# Shaping a nanobody against a nucleoid-associated protein

The target is a nucleoid-associated protein from 16SrX, or possibly one domain of it.

Target sequence: MSTDTNFIKKILKFQMEIDNVRSKLEKKEFHSEIGDIIIVLQGTRKVIDVQIVSPMILKDKDLLQENILLAFNDALEKIDIDFKKMINKITGGF

Starting nanobody: QVQLVESGGGLVQAGDSLRLSCAASGRTYGIAAMAWFRQAPGKEREFVAAIVGIGGSTYYADSVRGRFTISKDNAKNTVNLRMNSLKSEDTAIYYCAAGSAAYYDSDYEEDDFDYWGQGTQVTVSS

Predicted structure:
């Protein structure tokens, strides 16, 4: 019985745990609120919903555009942070 | 950003019912999930119940399923936990938690939530 067999088992276990993390992300929706904008992303980064909670923002095109950009990037960052947290549990953190 | 305040704890007898409330204030539009956790003396904090997403999907720990009911009052930004058929094993500090992610399953952990209340004591005497 060789070290290669044990190494292969470790690789397969790690891949299964990564697949489980991705499966959990698929069951998550991440909400971001920036100004009067709410963005909802699925953990796969699919856009689920965009809401403008106050009509006043419609009078300021530049602010509207800026808040939309910030809200999308904030939601994407939340996904990345959550992914890193779940990966760190698998690897024990470096 | 978000402040959570629990209320409704107390001393009750086994078999009694009790209702906990959690009021959320601050920047609450980004909250996608609210939950209750509990910590018994000498034990780790454990998940109790969650209500998530716009549709208000609910999830429960196996130890409380069928006895506890979580609900949300969107007009008041409050989440309630109705606890029926209380047992001495339910004695704990109950914490309200909130987060910006709605997870559509029941295997919640503490780090799934960003905001925490101070806790309210529930003591069930036999």
């Amino acid at each position: 019985m060789s070290t290669d067999t044990n190494f292969i088992k470790k690789i397969l276990k790690f891949q299964m745990e990564i697949d489980n993390v991705r499966s959990k992300l698929e069951k998550k929706e991440f909400h971001s609120e920036i100004g009067d904008i709410i963005i909802v992303l699925q953990g796969t980064r699919k856009v689920i919903d965009v809401q403008i909670v106050s009509p006043m923002i419609l009078k300021d095109k530049d602010l509207l555009q800026e808040n939309i950009l910030l809200a999308f990037n904030d939601a994407l960052e939340k996904i990345d942070i959550d992914f890193k947290k779940m990966i760190n549990k698998i690897t024990g953190g470096f | 950003q978000v402040q959570l305040v629990e209320s409704g704890g107390g001393l009750v007898q086994a078999g009694d019912s009790l209702r906990l409330s959690c009021a959320a204030s601050g920047r609450t539009y980004g909250i996608a999930a609210m939950a209750w956790f509990r910590q018994a003396p000498g034990k780790e904090r454990e998940f109790v119940a969650a209500i998530v997403g716009i549709g208000g999907s609910t999830y429960y720990a196996d130890s409380v399923r069928g006895r506890f009911t979580i609900s949300k009052d969107n007009a008041k930004n409050t989440v309630n936990l109705r606890m029926n058929s209380l047992k001495s094993e339910d004695t704990a500090i109950y914490y309200c938690a909130a987060g910006s992610a709605a997870y559509y399953d029941s295997d919640y952990e503490e780090d799934d939530f960003d905001y925490w209340g101070q806790g309210t004591q529930v003591t069930v005497s036999s």

The target site combines strand residues, including K28 to H31, E33 and Q51, with helical ones: K24, K27, K78, D82, K85 and K89. Numbering runs sequentially along each chain, without an antibody scheme.

All structures and binding changes here are computed predictions, not observations. Each candidate is made from, and compared with, the reference: the best design so far. Residues belong to the nanobody unless marked as the target's.

## 1. S100D/A101Y/E109D

How do three CDR3 edits, S100D/A101Y/E109D, affect binding?

Prediction: They boost binding, and the candidate becomes the reference. D100 keeps serine's backbone hydrogen bond with target H31 and adds a salt bridge to target K78. Where A101 packed only against target F30, Y101 also packs against and hydrogen-bonds to target K28 and D82. D109 retains the salt bridge to target K89. The new contacts plausibly help, but no edit is isolated.

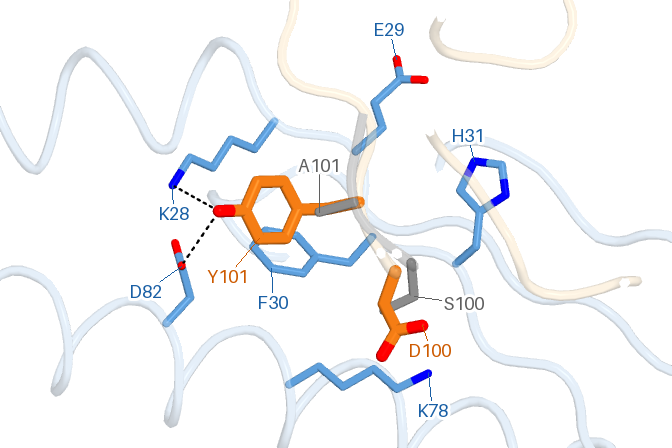
S100D and A101Y near target F30, K78 and D82, with old side chains gray, new ones orange and target residues blue. Only one of the repeated predictions is pictured each time, with dashes for its possible hydrogen bonds; the text counts only contacts that most of the models share.

## 2. Y29S/Y101A/D111E

What follows from Y29S in CDR1 with Y101A/D111E in CDR3?

Prediction: Binding is greatly diminished, and the model cannot place the nanobody reliably. In the reference, Y29 rests on target E33, Y101 spans target K28, F30 and D82, and D111 pairs with target K89. Removing two rings may cost too much packing, though the effects cannot be separated.

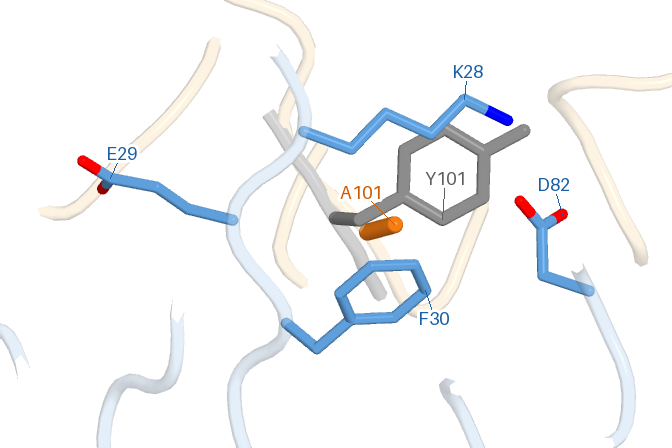
Y101A beside target K28, F30 and D82.

## 3. Y29R

What does Y29R do on its own?

Prediction: It is tolerated, with essentially no change, so the reference stays. Arginine still packs against target E33, but a salt bridge replaces the backbone hydrogen bond to it, apparently an even trade.

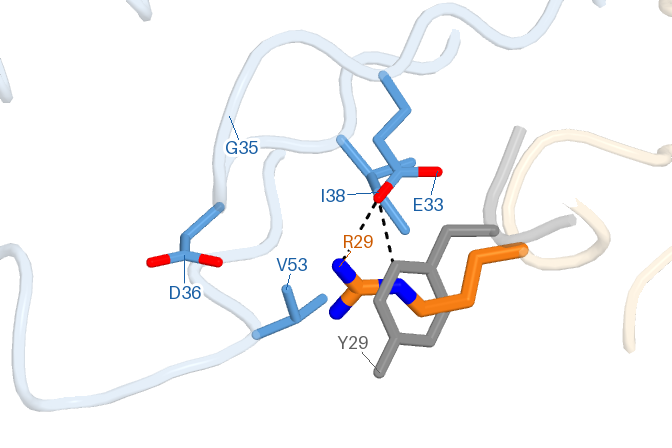
Y29R near target E33, I38 and V53.

## 4. Y103K

How does Y103K in CDR3 fare?

Prediction: It is severely damaging, leaving no dependable pose. Y103 lies against target K24, K27 and K28. Lysine side chains offer hydrocarbon stems for a ring to rest on, so this edit probably sacrifices packing while adding repulsion.

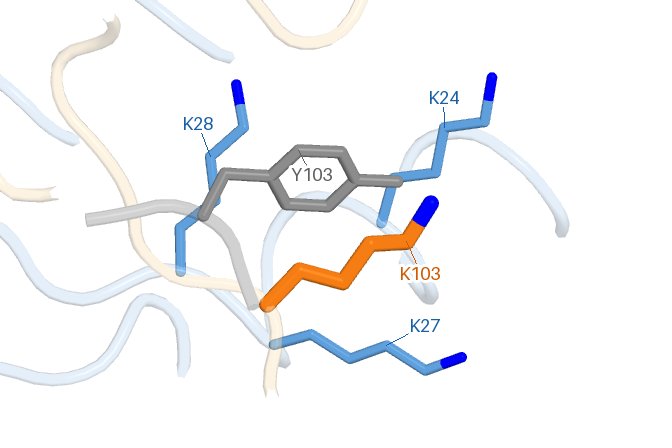
Y103K among target K24, K27 and K28.

## 5. A102S/D111K

What happens with A102S/D111K, both in CDR3?

Prediction: The candidate binds far worse, and its placement is uncertain. A102 ordinarily pairs backbone to backbone with target E29, which serine could in principle also do. D111K turns the partner of target K89 into a like charge, making it the likelier cause, though it is not tested alone.

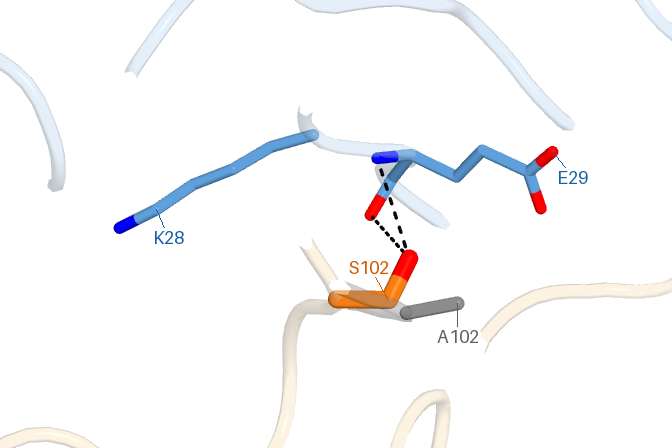
A102S beside target K28 and E29.

## 6. G30S

Does G30S in CDR1 make a difference?

Prediction: It is tolerated, leaving binding about level and the reference unchanged. Glycine's backbone hydrogen bond to target E33 gives way to glancing contact with target H31 and E33, suggesting that this bond is dispensable.

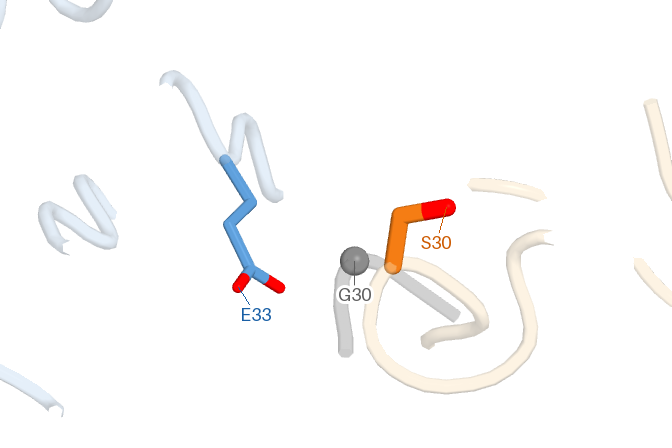
G30S next to target E33.

## 7. Y103F

What is the effect of Y103F, which removes a hydroxyl group?

Prediction: It diminishes binding. Phenylalanine packs against the same target lysines, K24, K27 and K28, so the contacts do not explain the loss. Tyrosine's polar tip may simply suit these charged surroundings better.

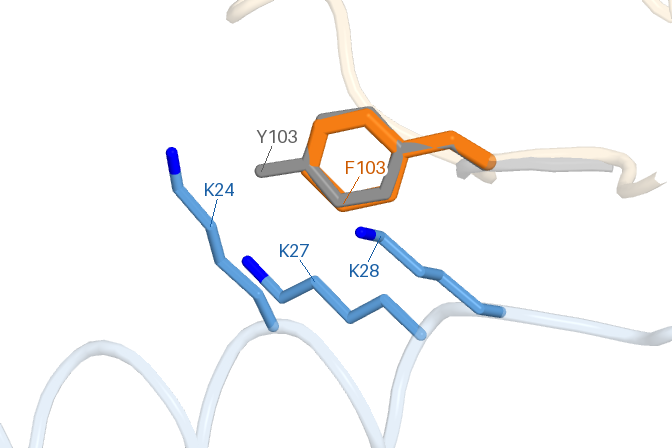
Y103F with target K24, K27 and K28.

## 8. A32T

Where does A32T in CDR1 leave the design?

Prediction: It binds much worse, with no trustworthy arrangement of the complex. A32 packs against target H31, and the larger, branched threonine may not fit that space.

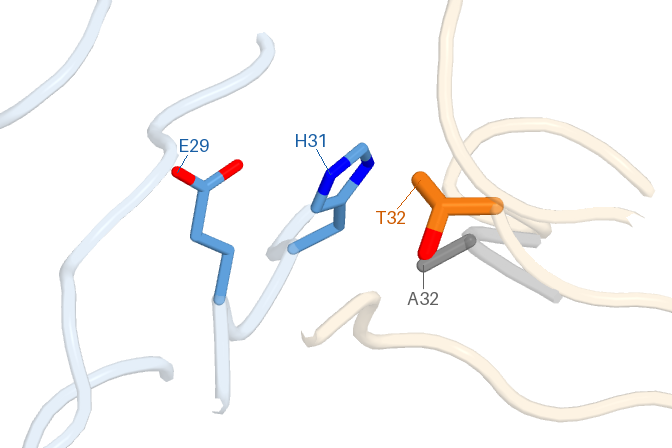
A32T near target E29 and H31, with the candidate laid onto the reference's pose.

## 9. Y104N

How does the design respond to Y104N in CDR3?

Prediction: Binding is sharply diminished, and no clear pose emerges. Y104 pairs its backbone with target K27, and both packs against and hydrogen-bonds to target E29. Asparagine can form hydrogen bonds but presumably lacks the ring's reach and surface.

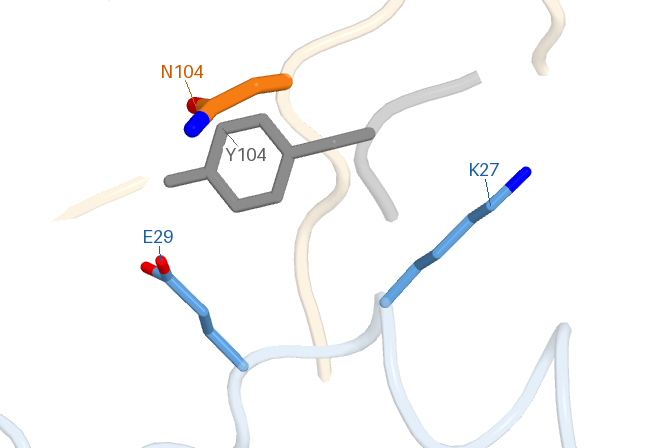
Y104N beside target K27 and E29.

## 10. Y104V

And what about a hydrophobic residue there, with Y104V?

Prediction: This too is severely damaging, and the docking is again unreliable. Valine is short and has no side-chain hydrogen bond to offer target E29. Neither a smaller polar residue nor a smaller nonpolar one seems to replace tyrosine.

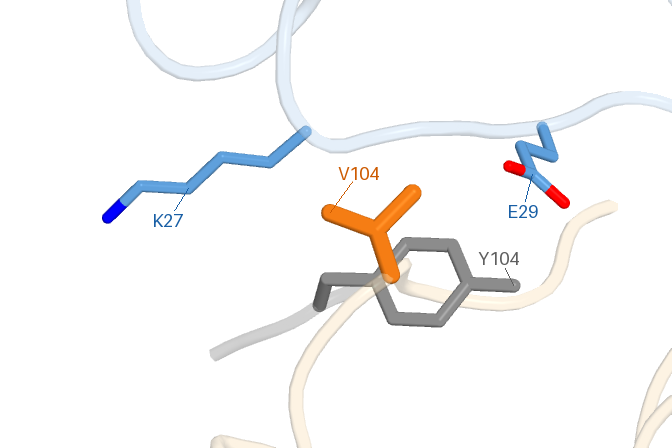
Y104V beside target K27 and E29.

## 11. Y103E/Y104I/D107V

What comes of combining Y103E/Y104I/D107V in CDR3?

Prediction: The candidate binds far worse, without a credible pose. Glutamate could complement the target lysines around position 103, but both tyrosine rings disappear, as does the charge that pairs D107 with target K24. Any of these losses could contribute.

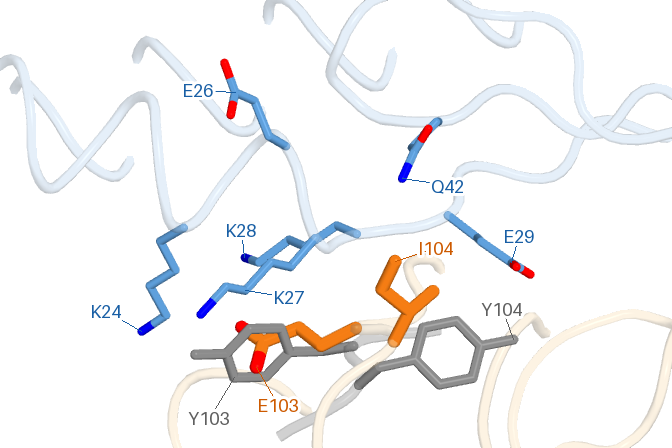
Y103E and Y104I near target K24, K27, K28 and E29.

## 12. I31S

What does I31S in CDR1 do?

Prediction: It is advantageous and joins the reference. Isoleucine only grazed target H31, and serine makes no lasting target contact. However, Y29 gains a hydrogen bond to target D36, so the benefit may be indirect, with the smaller residue letting the loop settle differently.

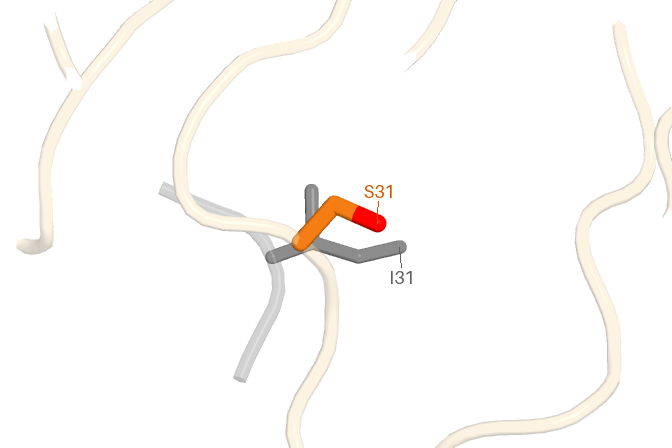
I31S, with no target residue close enough to be drawn.

## 13. R27L/D107G/D114S

How does R27L in CDR1 fare alongside D107G/D114S in CDR3?

Prediction: Together they greatly diminish binding. Leucine removes a like charge near target K78, but D107's salt bridge to target K24 also goes, along with D114's light contact with target K85 and Y29's bond to target D36. None of the new residues engages the target consistently. The lost salt bridge is one plausible cause.

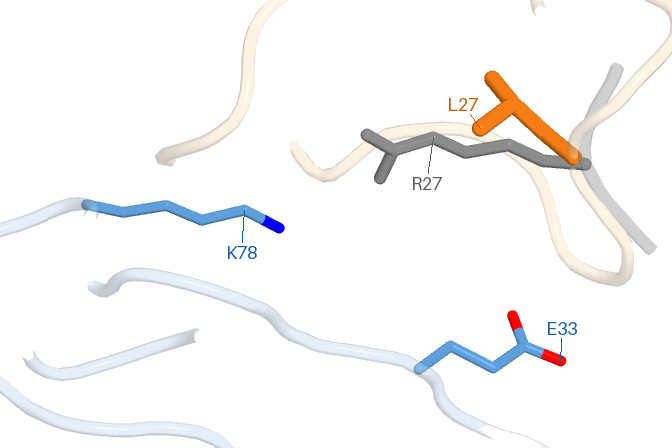
R27L near target E33 and K78.

## 14. Y29R/I54F

What happens when Y29R is paired with I54F in CDR2?

Prediction: The candidate binds better and becomes the reference. Where isoleucine only skimmed target H31, D49 and Q51, phenylalanine packs against H31 and Q51. R29 gives up tyrosine's contacts with target E33 and D36, keeps those with target I38 and V53, and hydrogen-bonds to target Q51. T28 gains a backbone hydrogen bond to target E33 and packing against target V53. Y29R alone was neutral in an earlier reference, which hints at a role for F54, but the edits may cooperate.

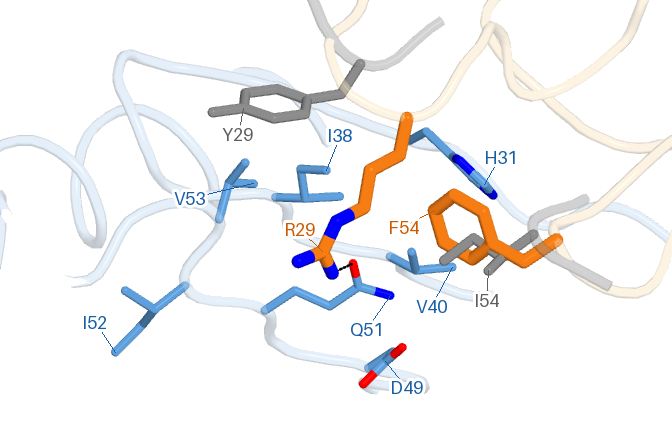
Y29R and I54F near target H31, I38, Q51 and V53.

## 15. D107T

What is the effect of D107T alone in CDR3?

Prediction: It is strongly damaging. Neutral threonine loses the salt bridge to target K24. The links from D109 to target K89, Y101's hydrogen bond to target D82 and T28's packing on target V53 also vanish, although D114 gains a salt bridge to target K85. D107 may therefore help position the wider interface, consistent with both earlier candidates that replaced it.

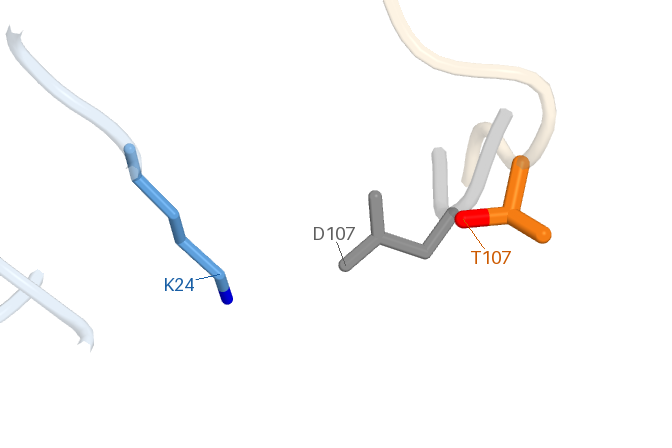
D107T beside target K24.

## 16. Y101R/D112E

How do the CDR3 edits Y101R/D112E play out?

Prediction: Binding is far worse, and the model finds no convincing placement. D112 only brushes target K28, whereas Y101 packs against target K28, F30 and D82. Arginine might pair with that aspartate, but it loses the ring and brings positive charge near the lysine. Tyrosine's removal is the likelier cause, though unproven.

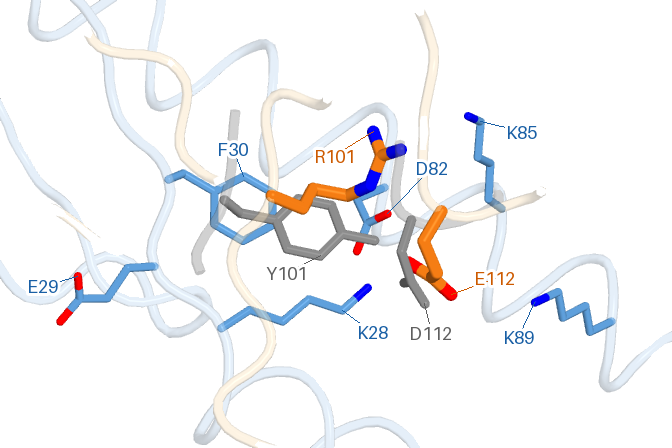
Y101R and D112E near target K28, F30, D82 and K85.

## 17. F54R/D111E

What results from F54R in CDR2 with D111E in CDR3?

Prediction: The pair greatly diminishes binding, despite new salt bridges from R54 to target D49 and from R29 to target E33. Position 54 stops packing against target H31, and T28 loses its hydrogen bonds to target E33. E111 keeps aspartate's contacts with target K85 and K89, which points toward F54R without isolating it.

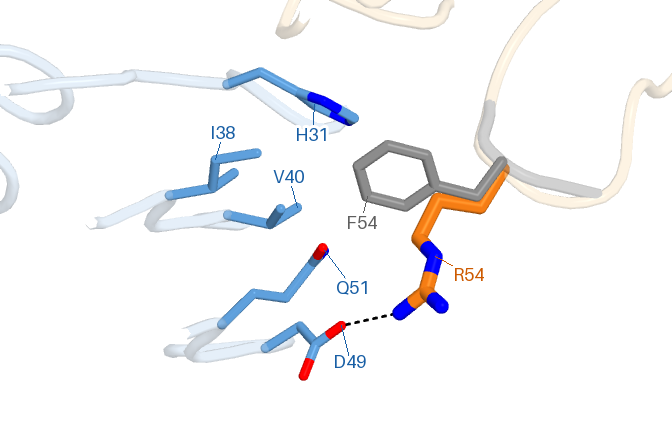
F54R near target H31, D49 and Q51.

## What this target wants

The best design is candidate 14, carrying Y29R/I31S/I54F/S100D/A101Y/E109D. It is predicted to bind far better than the start, with a confidently modelled interface.

Final sequence: QVQLVESGGGLVQAGDSLRLSCAASGRTRGSAAMAWFRQAPGKEREFVAAIVGFGGSTYYADSVRGRFTISKDNAKNTVNLRMNSLKSEDTAIYYCAAGDYAYYDSDYDEDDFDYWGQGTQVTVSS

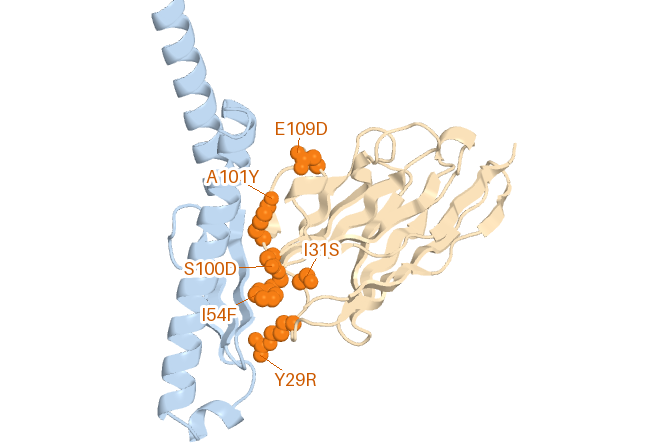
The final complex, with the target pale blue, the nanobody pale orange and side chains that differ from the start as orange spheres.

The predictions favor a CDR3 that pairs its backbone, at 100, 102 and 104, with target H31, E29 and K27. They favor tyrosines along this stretch, most clearly at 103 and 104 and probably at 101. Around it, aspartates meet the target's lysines: D100 with K78, D105 with K27, D107 with K24, and D109 and D111 with K89. Of these, only D107 is tested alone, and it appears to matter greatly.

In the other loops, the predictions favor small residues at 31 and 32, and phenylalanine at 54 against target H31 and Q51, accompanied by arginine at 29. They disfavor replacing the CDR3 tyrosines, enlarging A32, removing D107's charge or adding positive charge beside the target's lysines. An extra salt bridge does not by itself promise better predicted binding, especially when packing is lost.